Designing a helical minibinder against a CopY family transcriptional regulator

The binder covers a mostly helical surface in the C-terminal half of a CopY family transcriptional regulator from Acidobacteriota. Phenylalanine, leucine and methionine form an oily patch there, bordered by charged and polar side chains. All structures and outcomes described here are predictions from a model, untested at the bench.

The target sequence is: MLLETKRMWLKSSFGRRKTSLEQLGELETELMERAWAHREVTVRDVYNEMHQRLAYTTLMTTLDRLYRKGLLRRRREGKAYFYSAALTEQQYRESLTGHFFEMVLHDSENSSAILSRFVEAVSETDEEMLEKLDEIVKAKRKKLSRSE

The starting binder, 68 residues long, is: SEARYLYRLGEDSFAFILEKTEAKARRAREAGDAEGERRYRDLYAKVQRFRDAVLGEIQRRIDREARQ

Folding the sequences together gives this model.
Amino acid sequence: MLLETKRMWLKSSFGRRKTSLEQLGELETELMERAWAHREVTVRDVYNEMHQRLAYTTLMTTLDRLYRKGLLRRRREGKAYFYSAALTEQQYRESLTGHFFEMVLHDSENSSAILSRFVEAVSETDEEMLEKLDEIVKAKRKKLSRSE
Amino acid sequence: SEARYLYRLGEDSFAFILEKTEAKARRAREAGDAEGERRYRDLYAKVQRFRDAVLGEIQRRIDREARQ
């Protein structure tokens, strides 16, 4: 399992925020999609939307796991927890993409500084990410041509 | 294995980047920006080649580890 590697990456990427970016299971993915589609959800909201297809406790445990992974936030109102996504879907996919490039760059001495800066700088504009990736592609091709 | 996880993460990551690039090209076309559309389609092709090179390297690592 890559949980410890992901936690180290999350610390460097989000400071001390403990967001786990491991691959989600099928139910976890479905619950995250619902959390992104709604401002807040409760276990009962999800239980009803899924037409009681799964046990209430299964949904409760899975939402709690997503909270402990840092993918959901929660607030308590009375006896119920209201869950909300800690990251937007776009922010989540951006973070996974950053994590991927950090892992690739760790294994490659030729591109690590450039790709690492690219991944770290990507935040507010997708256009900036796309242009930086273009530069990385050009730089990699020059290295391959020179070593021939 | 870590190499197999990395491969799947790479697939998702490049898919995300390609989706964004395609959306930019489409928006440029719809705005009548032919130069912008061409630029984003060229970038799309470059990203595809980079994806293939990176995932290919990871696949070779997977294959190497499987022989051990």
């Amino acid at each position: 399992m890559l949980l410890e590697t992901k936690r180290m990456w999350l610390k460097s990427s989000f400071g001390r925020r403990k967001t786990s970016l491991e691959q989600l299971g099928e139910l976890e993915t479905e619950l995250m999609e619902r959390a992104w589609a709604h401002r807040e959800v409760t276990v009962r909201d999800v239980y009803n939307e899924m037409h009681q297809r799964l046990a209430y406790t299964t949904l409760m445990t899975t939402l709690d796991r997503l909270y402990r992974k840092g993918l959901l936030r929660r607030r308590r109102e009375g006896k119920a927890y209201f869950y909300s996504a800690a990251l937007t879907e776009q922010q989540y996919r951006e973070s996974l993409t950053g994590h991927f490039f950090e892992m690739v760059l760790h294994d490659s001495e030729n591109s690590s500084a450039i790709l690492s800066r690219f991944v770290e700088a990507v935040s507010e504009t997708d256009e900036e990410m796309l242009e930086k990736l273009d530069e990385i592609v050009k730089a990699k091709r020059k290295k391959l041509s020179r070593s021939e | 294995s870590e190499a197999r996880y990395l491969y799947r993460l790479g697939e998702d990551s490049f898919a995300f980047i390609l989706e964004k690039t395609e959306a930019k090209a489409r928006r440029a076309r719809e705005a009548g920006d032919a130069e912008g559309e061409r630029r984003y389609r060229d970038l799309y092709a470059k990203v595809q080649r980079f994806r293939d090179a990176v995932l290919g390297e990871i696949q070779r690592r997977i294959d190497r580890e499987a022989r051990q």

Two binder helices meet the target. On the first, Y5, L6, L9, S13, F14 and I17 cover the patch around target F100, F101 and M103, while E19 and K20 form salt bridges with target R93 and D126. On the second, V54 and I58 lean on target F100, and R61 pairs with target D107. Each round makes substitutions in the best design so far and is compared with it.

Round 1 tries F16A+K46H, and predicted binding is greatly reduced. Binder F16, on the first helix, lies against target Q90, R93 and E94, whereas binder K46, on the second, has no lasting partner. The variant cannot be placed reliably on the target. Losing the broad ring is a plausible cause, though the two substitutions are not tested separately.

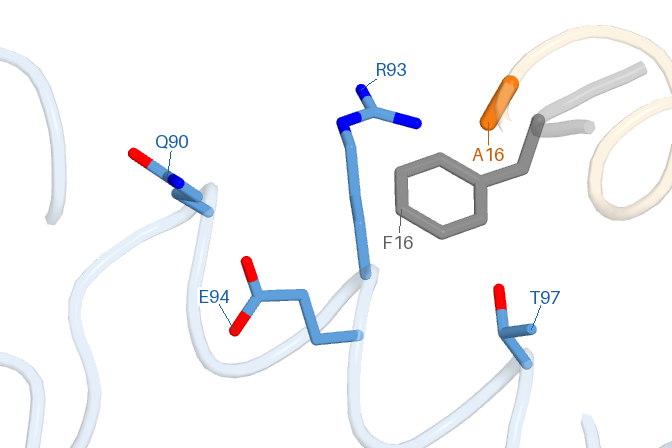
F16A beside target Q90, R93 and E94, with the old side chain gray, the new one orange and target residues blue. Throughout, dashed lines are the polar contacts of just the one model drawn; the text goes by what most predictions agree on, which may be fewer bonds.

In round 2, R39L+R61E comes out behind in the prediction. Both sit on the second helix, where position 39 has no steady contact before or after. Binder R61 loses its salt bridge to target D107, E61 finds no replacement, and the binder shifts. An acid probably suits this acidic loop poorly.

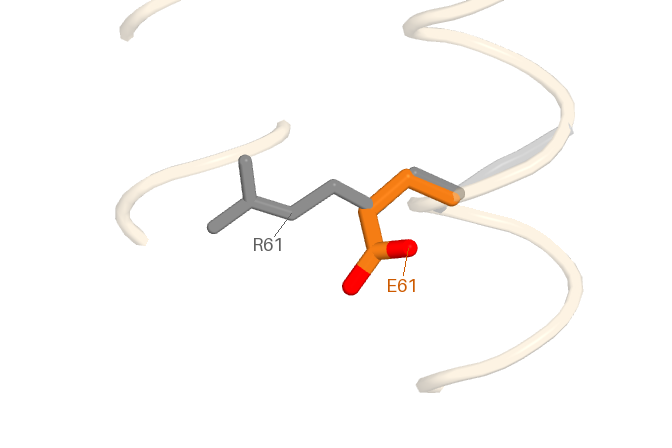
R61E, with no target residue near enough to be drawn.

Round 3, L9H+T21L, is predicted to destabilize the complex. Binder L9 nestles against target L96, H99 and F100. Histidine still touches both hydrophobic residues and hydrogen bonds to target H99, while binder position 21 stays out of contact. The new bond may not repay the cost of partly burying a polar ring.

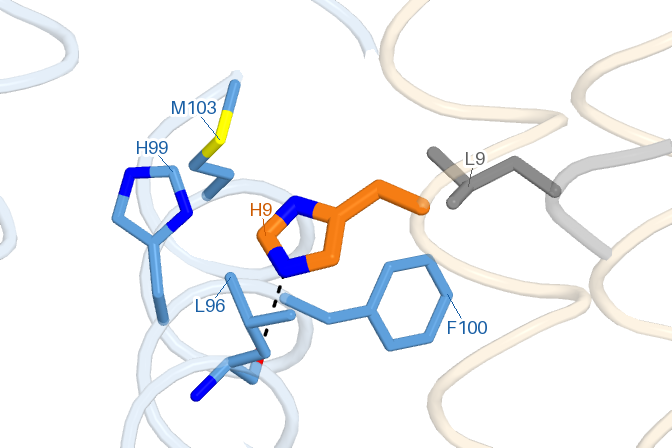
L9H among target L96, H99, F100 and M103.

With L9F+K24M in round 4, predicted binding falls sharply. Phenylalanine keeps binder position 9 hydrophobic, and methionine removes a positive charge that only grazes target D126 and E127. No dependable arrangement emerges, so the contacts cannot tell us whether the ring or the lost charge is responsible.

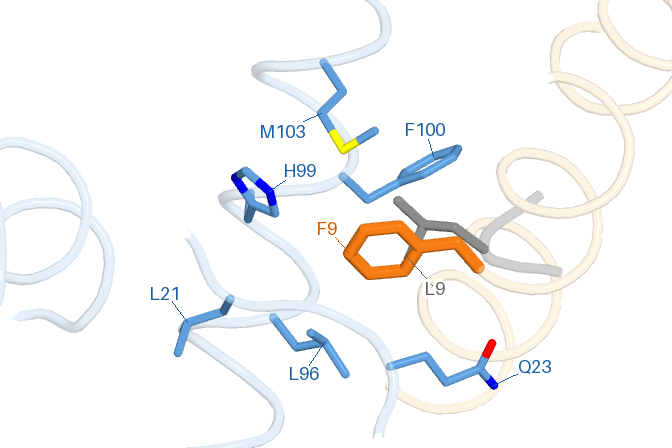
L9F with target L21, Q23, L96, H99, F100 and M103.

Round 5 brings K20E+L43K, and predicted binding is reduced. Binder position 20 trades its salt bridge with target D126 for a hydrogen bond to target Q90, and position 43 loses its hydrophobic contact with target L130. The binder moves, bringing its A53 against target R117, but the new contacts apparently do not make up for the old.

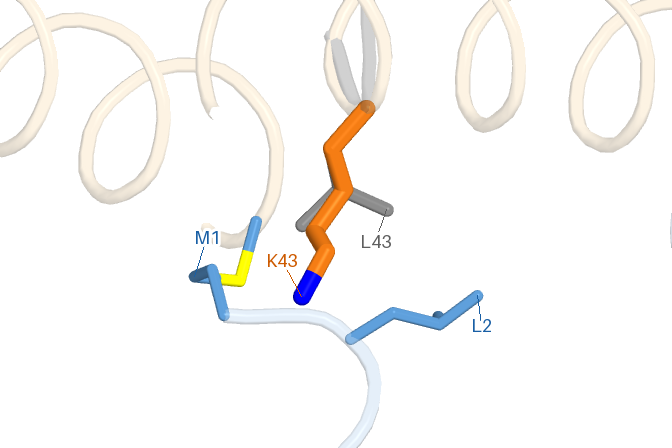
L43K with target M1 and L2.

G10S+F16L, in round 6, comes out far behind in the prediction. Binder G10 only brushes target F100, and leucine offers target Q90, R93 and E94 less flat surface than phenylalanine does. The model finds no convincing complex. Crowding at position 10, poorer packing at position 16, or both could account for this.

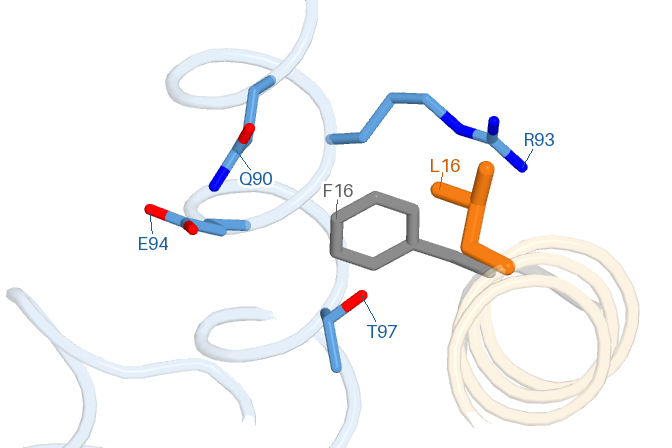
F16L near target Q90, R93, E94 and T97.

Round 7 introduces Y5R+L9R, which lowers predicted binding. Binder Y5 and L9 normally cover target M103, L96 and F100, but the arginines make only glancing contacts. The binder repositions and gains interactions elsewhere, including a salt bridge from its K24 to target D126. Charged side chains seem poor replacements over this oily patch.

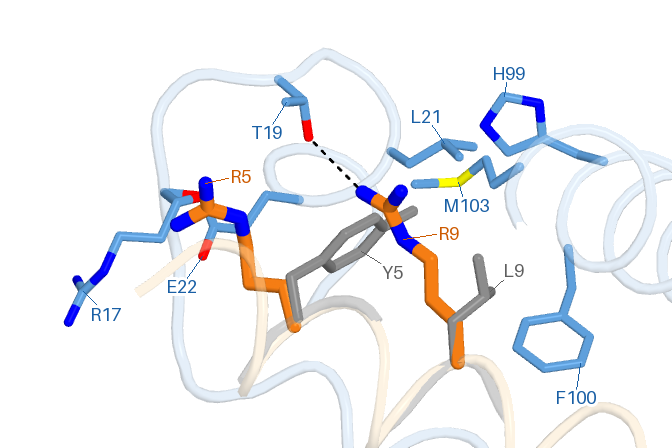
Y5R+L9R around target L21, E22, H99, F100 and M103.

In round 8, E19Y+R49E is predicted to destabilize the complex. Binder E19 gives up its salt bridge to target R93, and in the shifted complex the tyrosine rests on target L2 and K6. Binder position 49, previously free, now just reaches target R117. The lost charge pair is a likely cost.

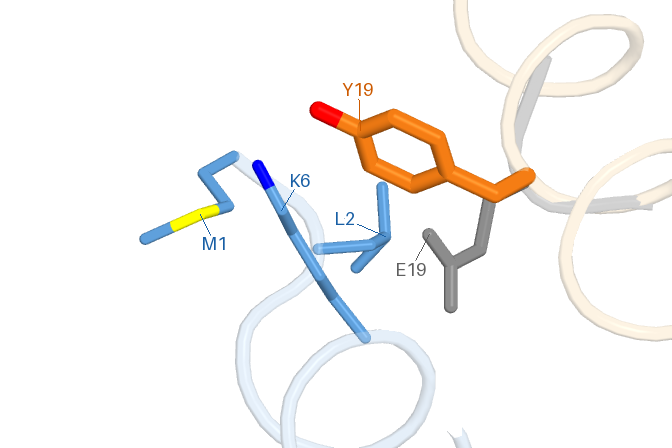
E19Y beside target M1, L2 and K6.

Round 9 tests G10D+L43F, and predicted binding is much reduced. Aspartate puts a charge next to target F100, while phenylalanine enlarges the binder side chain that meets target L130. Burying an unpaired acid would be costly, but with no trustworthy placement of the variant, that explanation remains an inference.

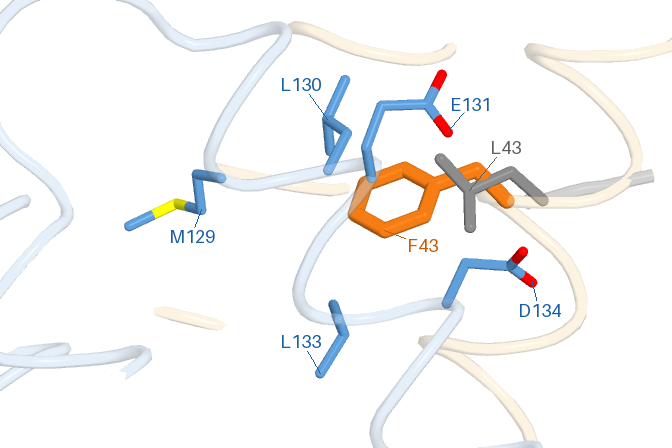
L43F with target M129, L130, L133 and D134.

G10V+K46H, in round 10, also falls far behind in the prediction, with no reliable bound structure. Binder K46 has no steady target contact to lose, so suspicion falls on the branched valine beside target F100. However, K46H is also part of round 1, and an effect of its own cannot be excluded.

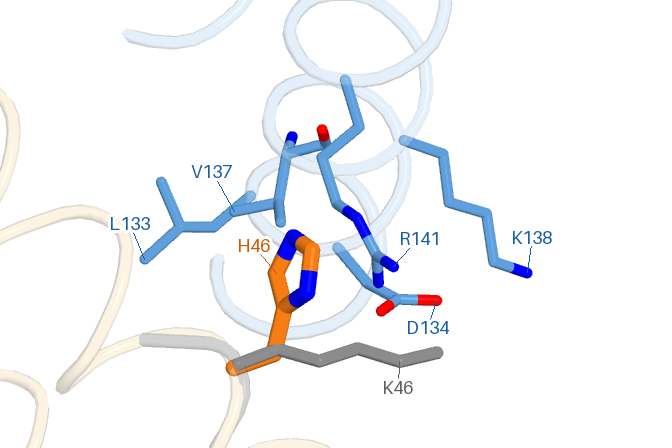
K46H with target L133, D134, V137, K138 and R141.

Round 11 makes F16R+E19R, and predicted binding is reduced. Binder R16 lies against target E94 and forms a salt bridge with it, but R19 loses the pairing with target R93. As the binder shifts, its S13 leaves target F100 and its I17 leaves target T97. New contacts, including binder R39 with target E124, appear insufficient compensation.

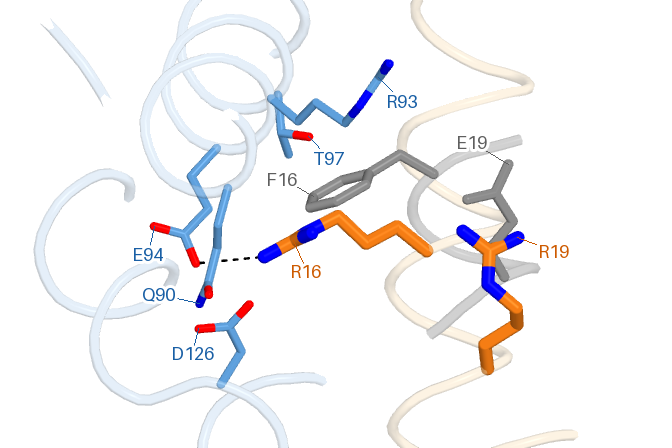
F16R+E19R near target Q90, R93, E94 and T97.

In round 12, G10A+S13R is predicted to destabilize the complex severely. Binder S13 fits against target T97 and F100, a helical turn from G10, and the variant has no well-defined position on the target. Both substitutions add bulk where the helix probably needs to approach closely. The starting binder remains the best design so far.

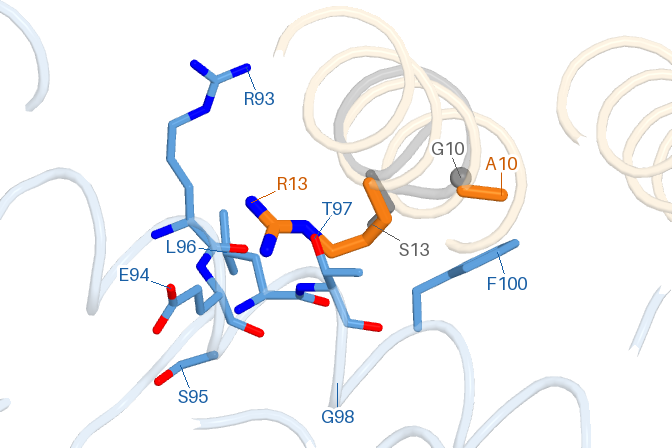
G10A+S13R beside target R93, L96, T97 and F100.

Round 13 tries L6Y+I17L, and predicted binding is improved. On the first helix, Y6 keeps the leucine's contacts with target F100 and M103, extends to V104 and D107, and hydrogen bonds to D107. Tyrosine seems well suited to this boundary, with a ring for the oily patch and a hydroxyl for its acidic rim. Binder L17 retains target T97 and F101 but no longer meets L133, and binder R61 gains a salt bridge to target E109. The contacts point toward Y6, although neither substitution is isolated. Both are carried forward.

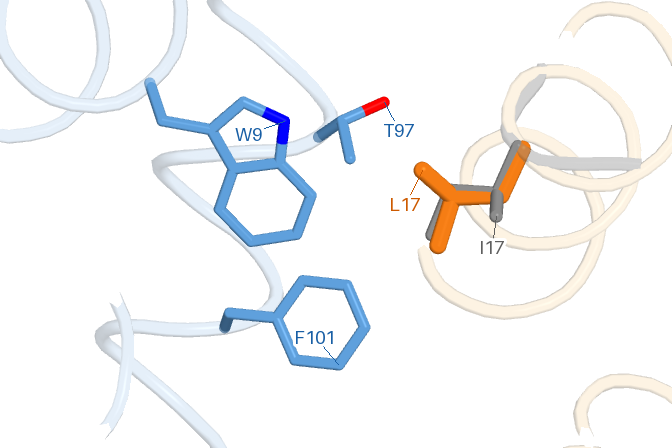
I17L with target W9, T97 and F101.

L9Y+F50K, in round 14, comes out ahead of that new design in the prediction. Binder Y9 still covers target L96, H99 and F100, adds M103, and hydrogen bonds to the backbone of the target loop at L21, E22 and Q23. Its hydroxyl may be what distinguishes it from the phenylalanine of round 4, though the accompanying changes differ too.

On the second helix, F50 had rested on target F101, I114, R117 and F118. K50 instead lies along target R117, E120 and A121 and forms a salt bridge with E124, using both its hydrocarbon stem and its charged tip. The binder settles differently, with its L17 reaching target A121 and its F14 leaving target F100. The credit belongs to the pair, and both substitutions join the best design so far.

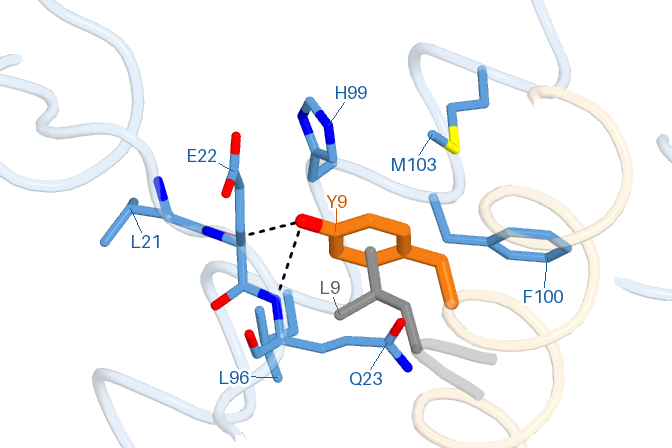
L9Y among target L21, E22, Q23, L96, H99, F100 and M103.

Round 15 tests F14V+L17M, and predicted binding drops steeply. In the best design so far, binder F14 meets target F118, and binder L17 sits on target A121 and V122. The variant cannot be positioned with confidence. Both replacements are hydrophobic, which suggests that shape and reach matter here as well as oiliness.

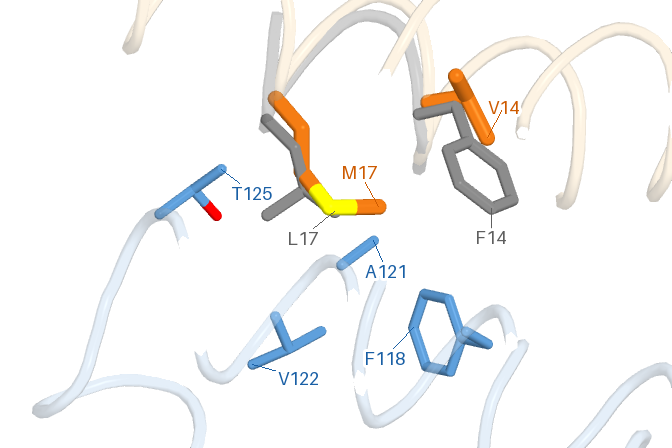
F14V+L17M with target F118, A121, V122 and T125.

In round 16, F16K+K50I is predicted to destabilize the complex greatly, and no reliable arrangement remains. Lysine replaces the binder ring lying on target R93 and E94, while isoleucine cannot form the salt bridge to target E124. The pair probably weakens the hold of both helices at once.

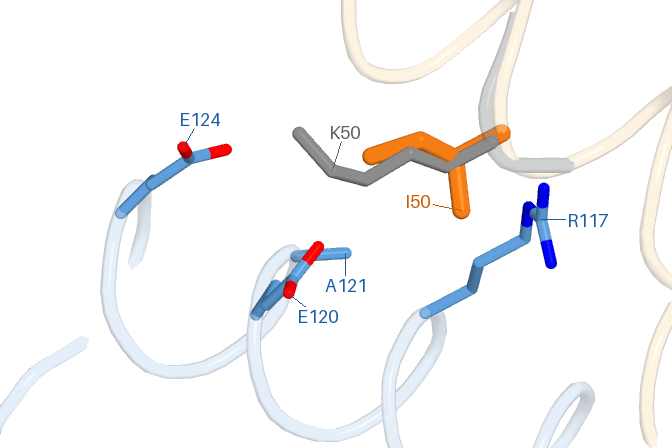
K50I near target R117, E120, A121 and E124.

A15V+R61Y, in round 17, lands far behind in the prediction. Binder A15 only skims target R93, but binder R61 pairs with both D107 and E109 of the target. Neither new side chain keeps a steady contact, and binder R64 also loses its bridge to target E109. Release of this acidic loop is the likeliest explanation.

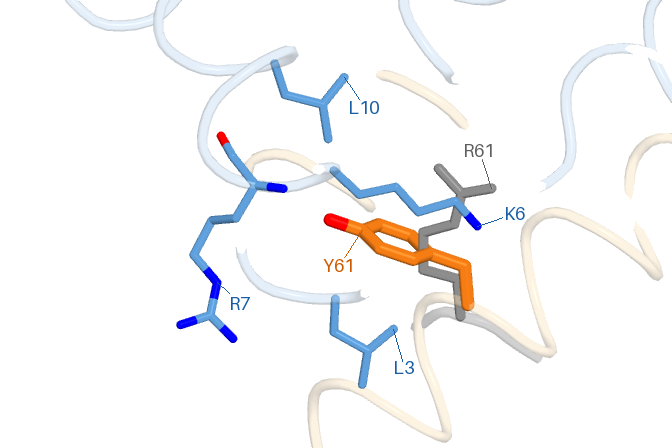
R61Y with target L3, K6, R7 and L10.

Round 18 makes D12S+K50L, and predicted binding is greatly reduced. Binder D12 hydrogen bonds to target Q23, which serine may be too short to reach, and leucine at position 50 has no charge to offer target E124. The variant's placement is too uncertain to show which loss matters more.

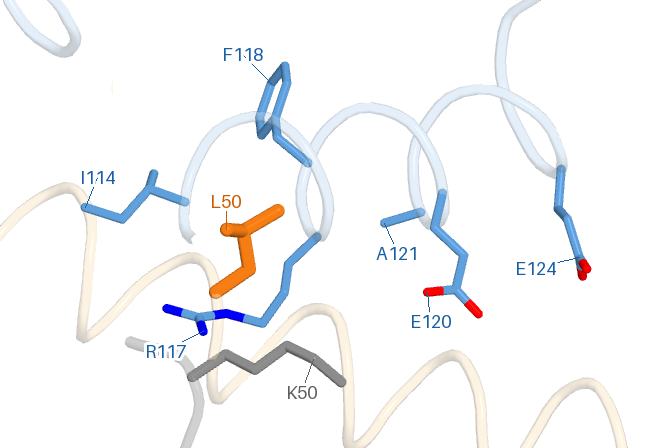
K50L among target I114, R117, F118, E120, A121 and E124.

In round 19, F16Y+K50A comes out behind in the prediction. Binder Y16 keeps its contact with target R93 and E94 and adds a hydrogen bond to E94. Binder A50 touches only target R117, without the bridge to E124. The binder shifts, its Y6 leaving target V104 and its L17 leaving target A121 and V122. These losses seem to outweigh the added bond.

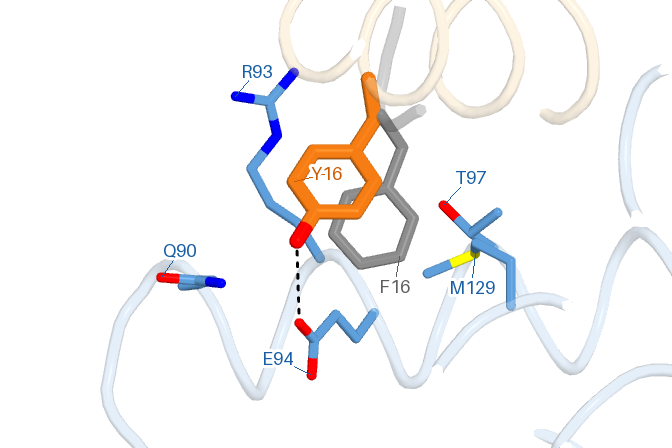
F16Y beside target Q90, R93, E94, T97 and M129.

The best design overall is that of round 14, which carries L6Y+L9Y+I17L+F50K. It is far ahead of the start in the prediction, and its interface is modelled with confidence.

Its sequence is: SEARYYYRYGEDSFAFLLEKTEAKARRAREAGDAEGERRYRDLYAKVQRKRDAVLGEIQRRIDREARQ

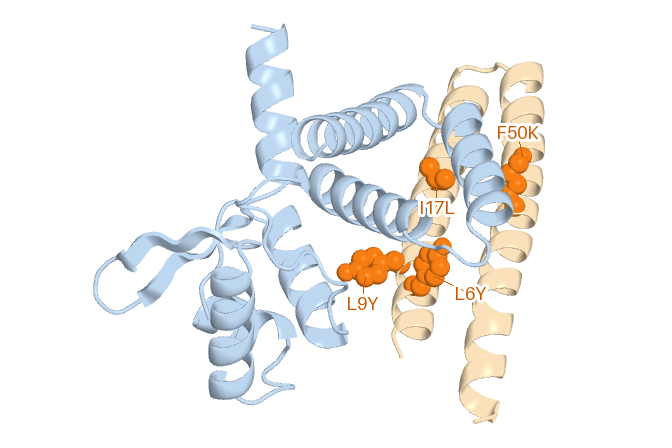
The whole final complex, with the target pale blue, the binder pale orange and side chains that differ from the start as orange spheres.

Against this target, the predictions favor a binder that covers the hydrophobic patch while engaging its polar edges. Tyrosines at binder positions 6 and 9 do both, lying on target F100 and M103 and hydrogen bonding to target D107 and the L21 to Q23 loop, respectively. Along the same helix, the favored design keeps G10 and S13 small, has aromatic rings at 14 and 16, and places leucine at 17 against target A121 and V122.

Around that core, the predictions favor complementary charges: binder E19 for target R93, K20 for target D126, K50 for target E124, and R61 and R64 for the target's acidic loop at D107 and E109. They argue against added bulk at binder positions 10 and 13, arginines at 5 and 9, loss of the ring at 16, and removal or reversal of those paired charges. Because every substitution comes with a partner, each of these preferences is an inference, best supported where several rounds agree, as at positions 10, 16, 50 and 61.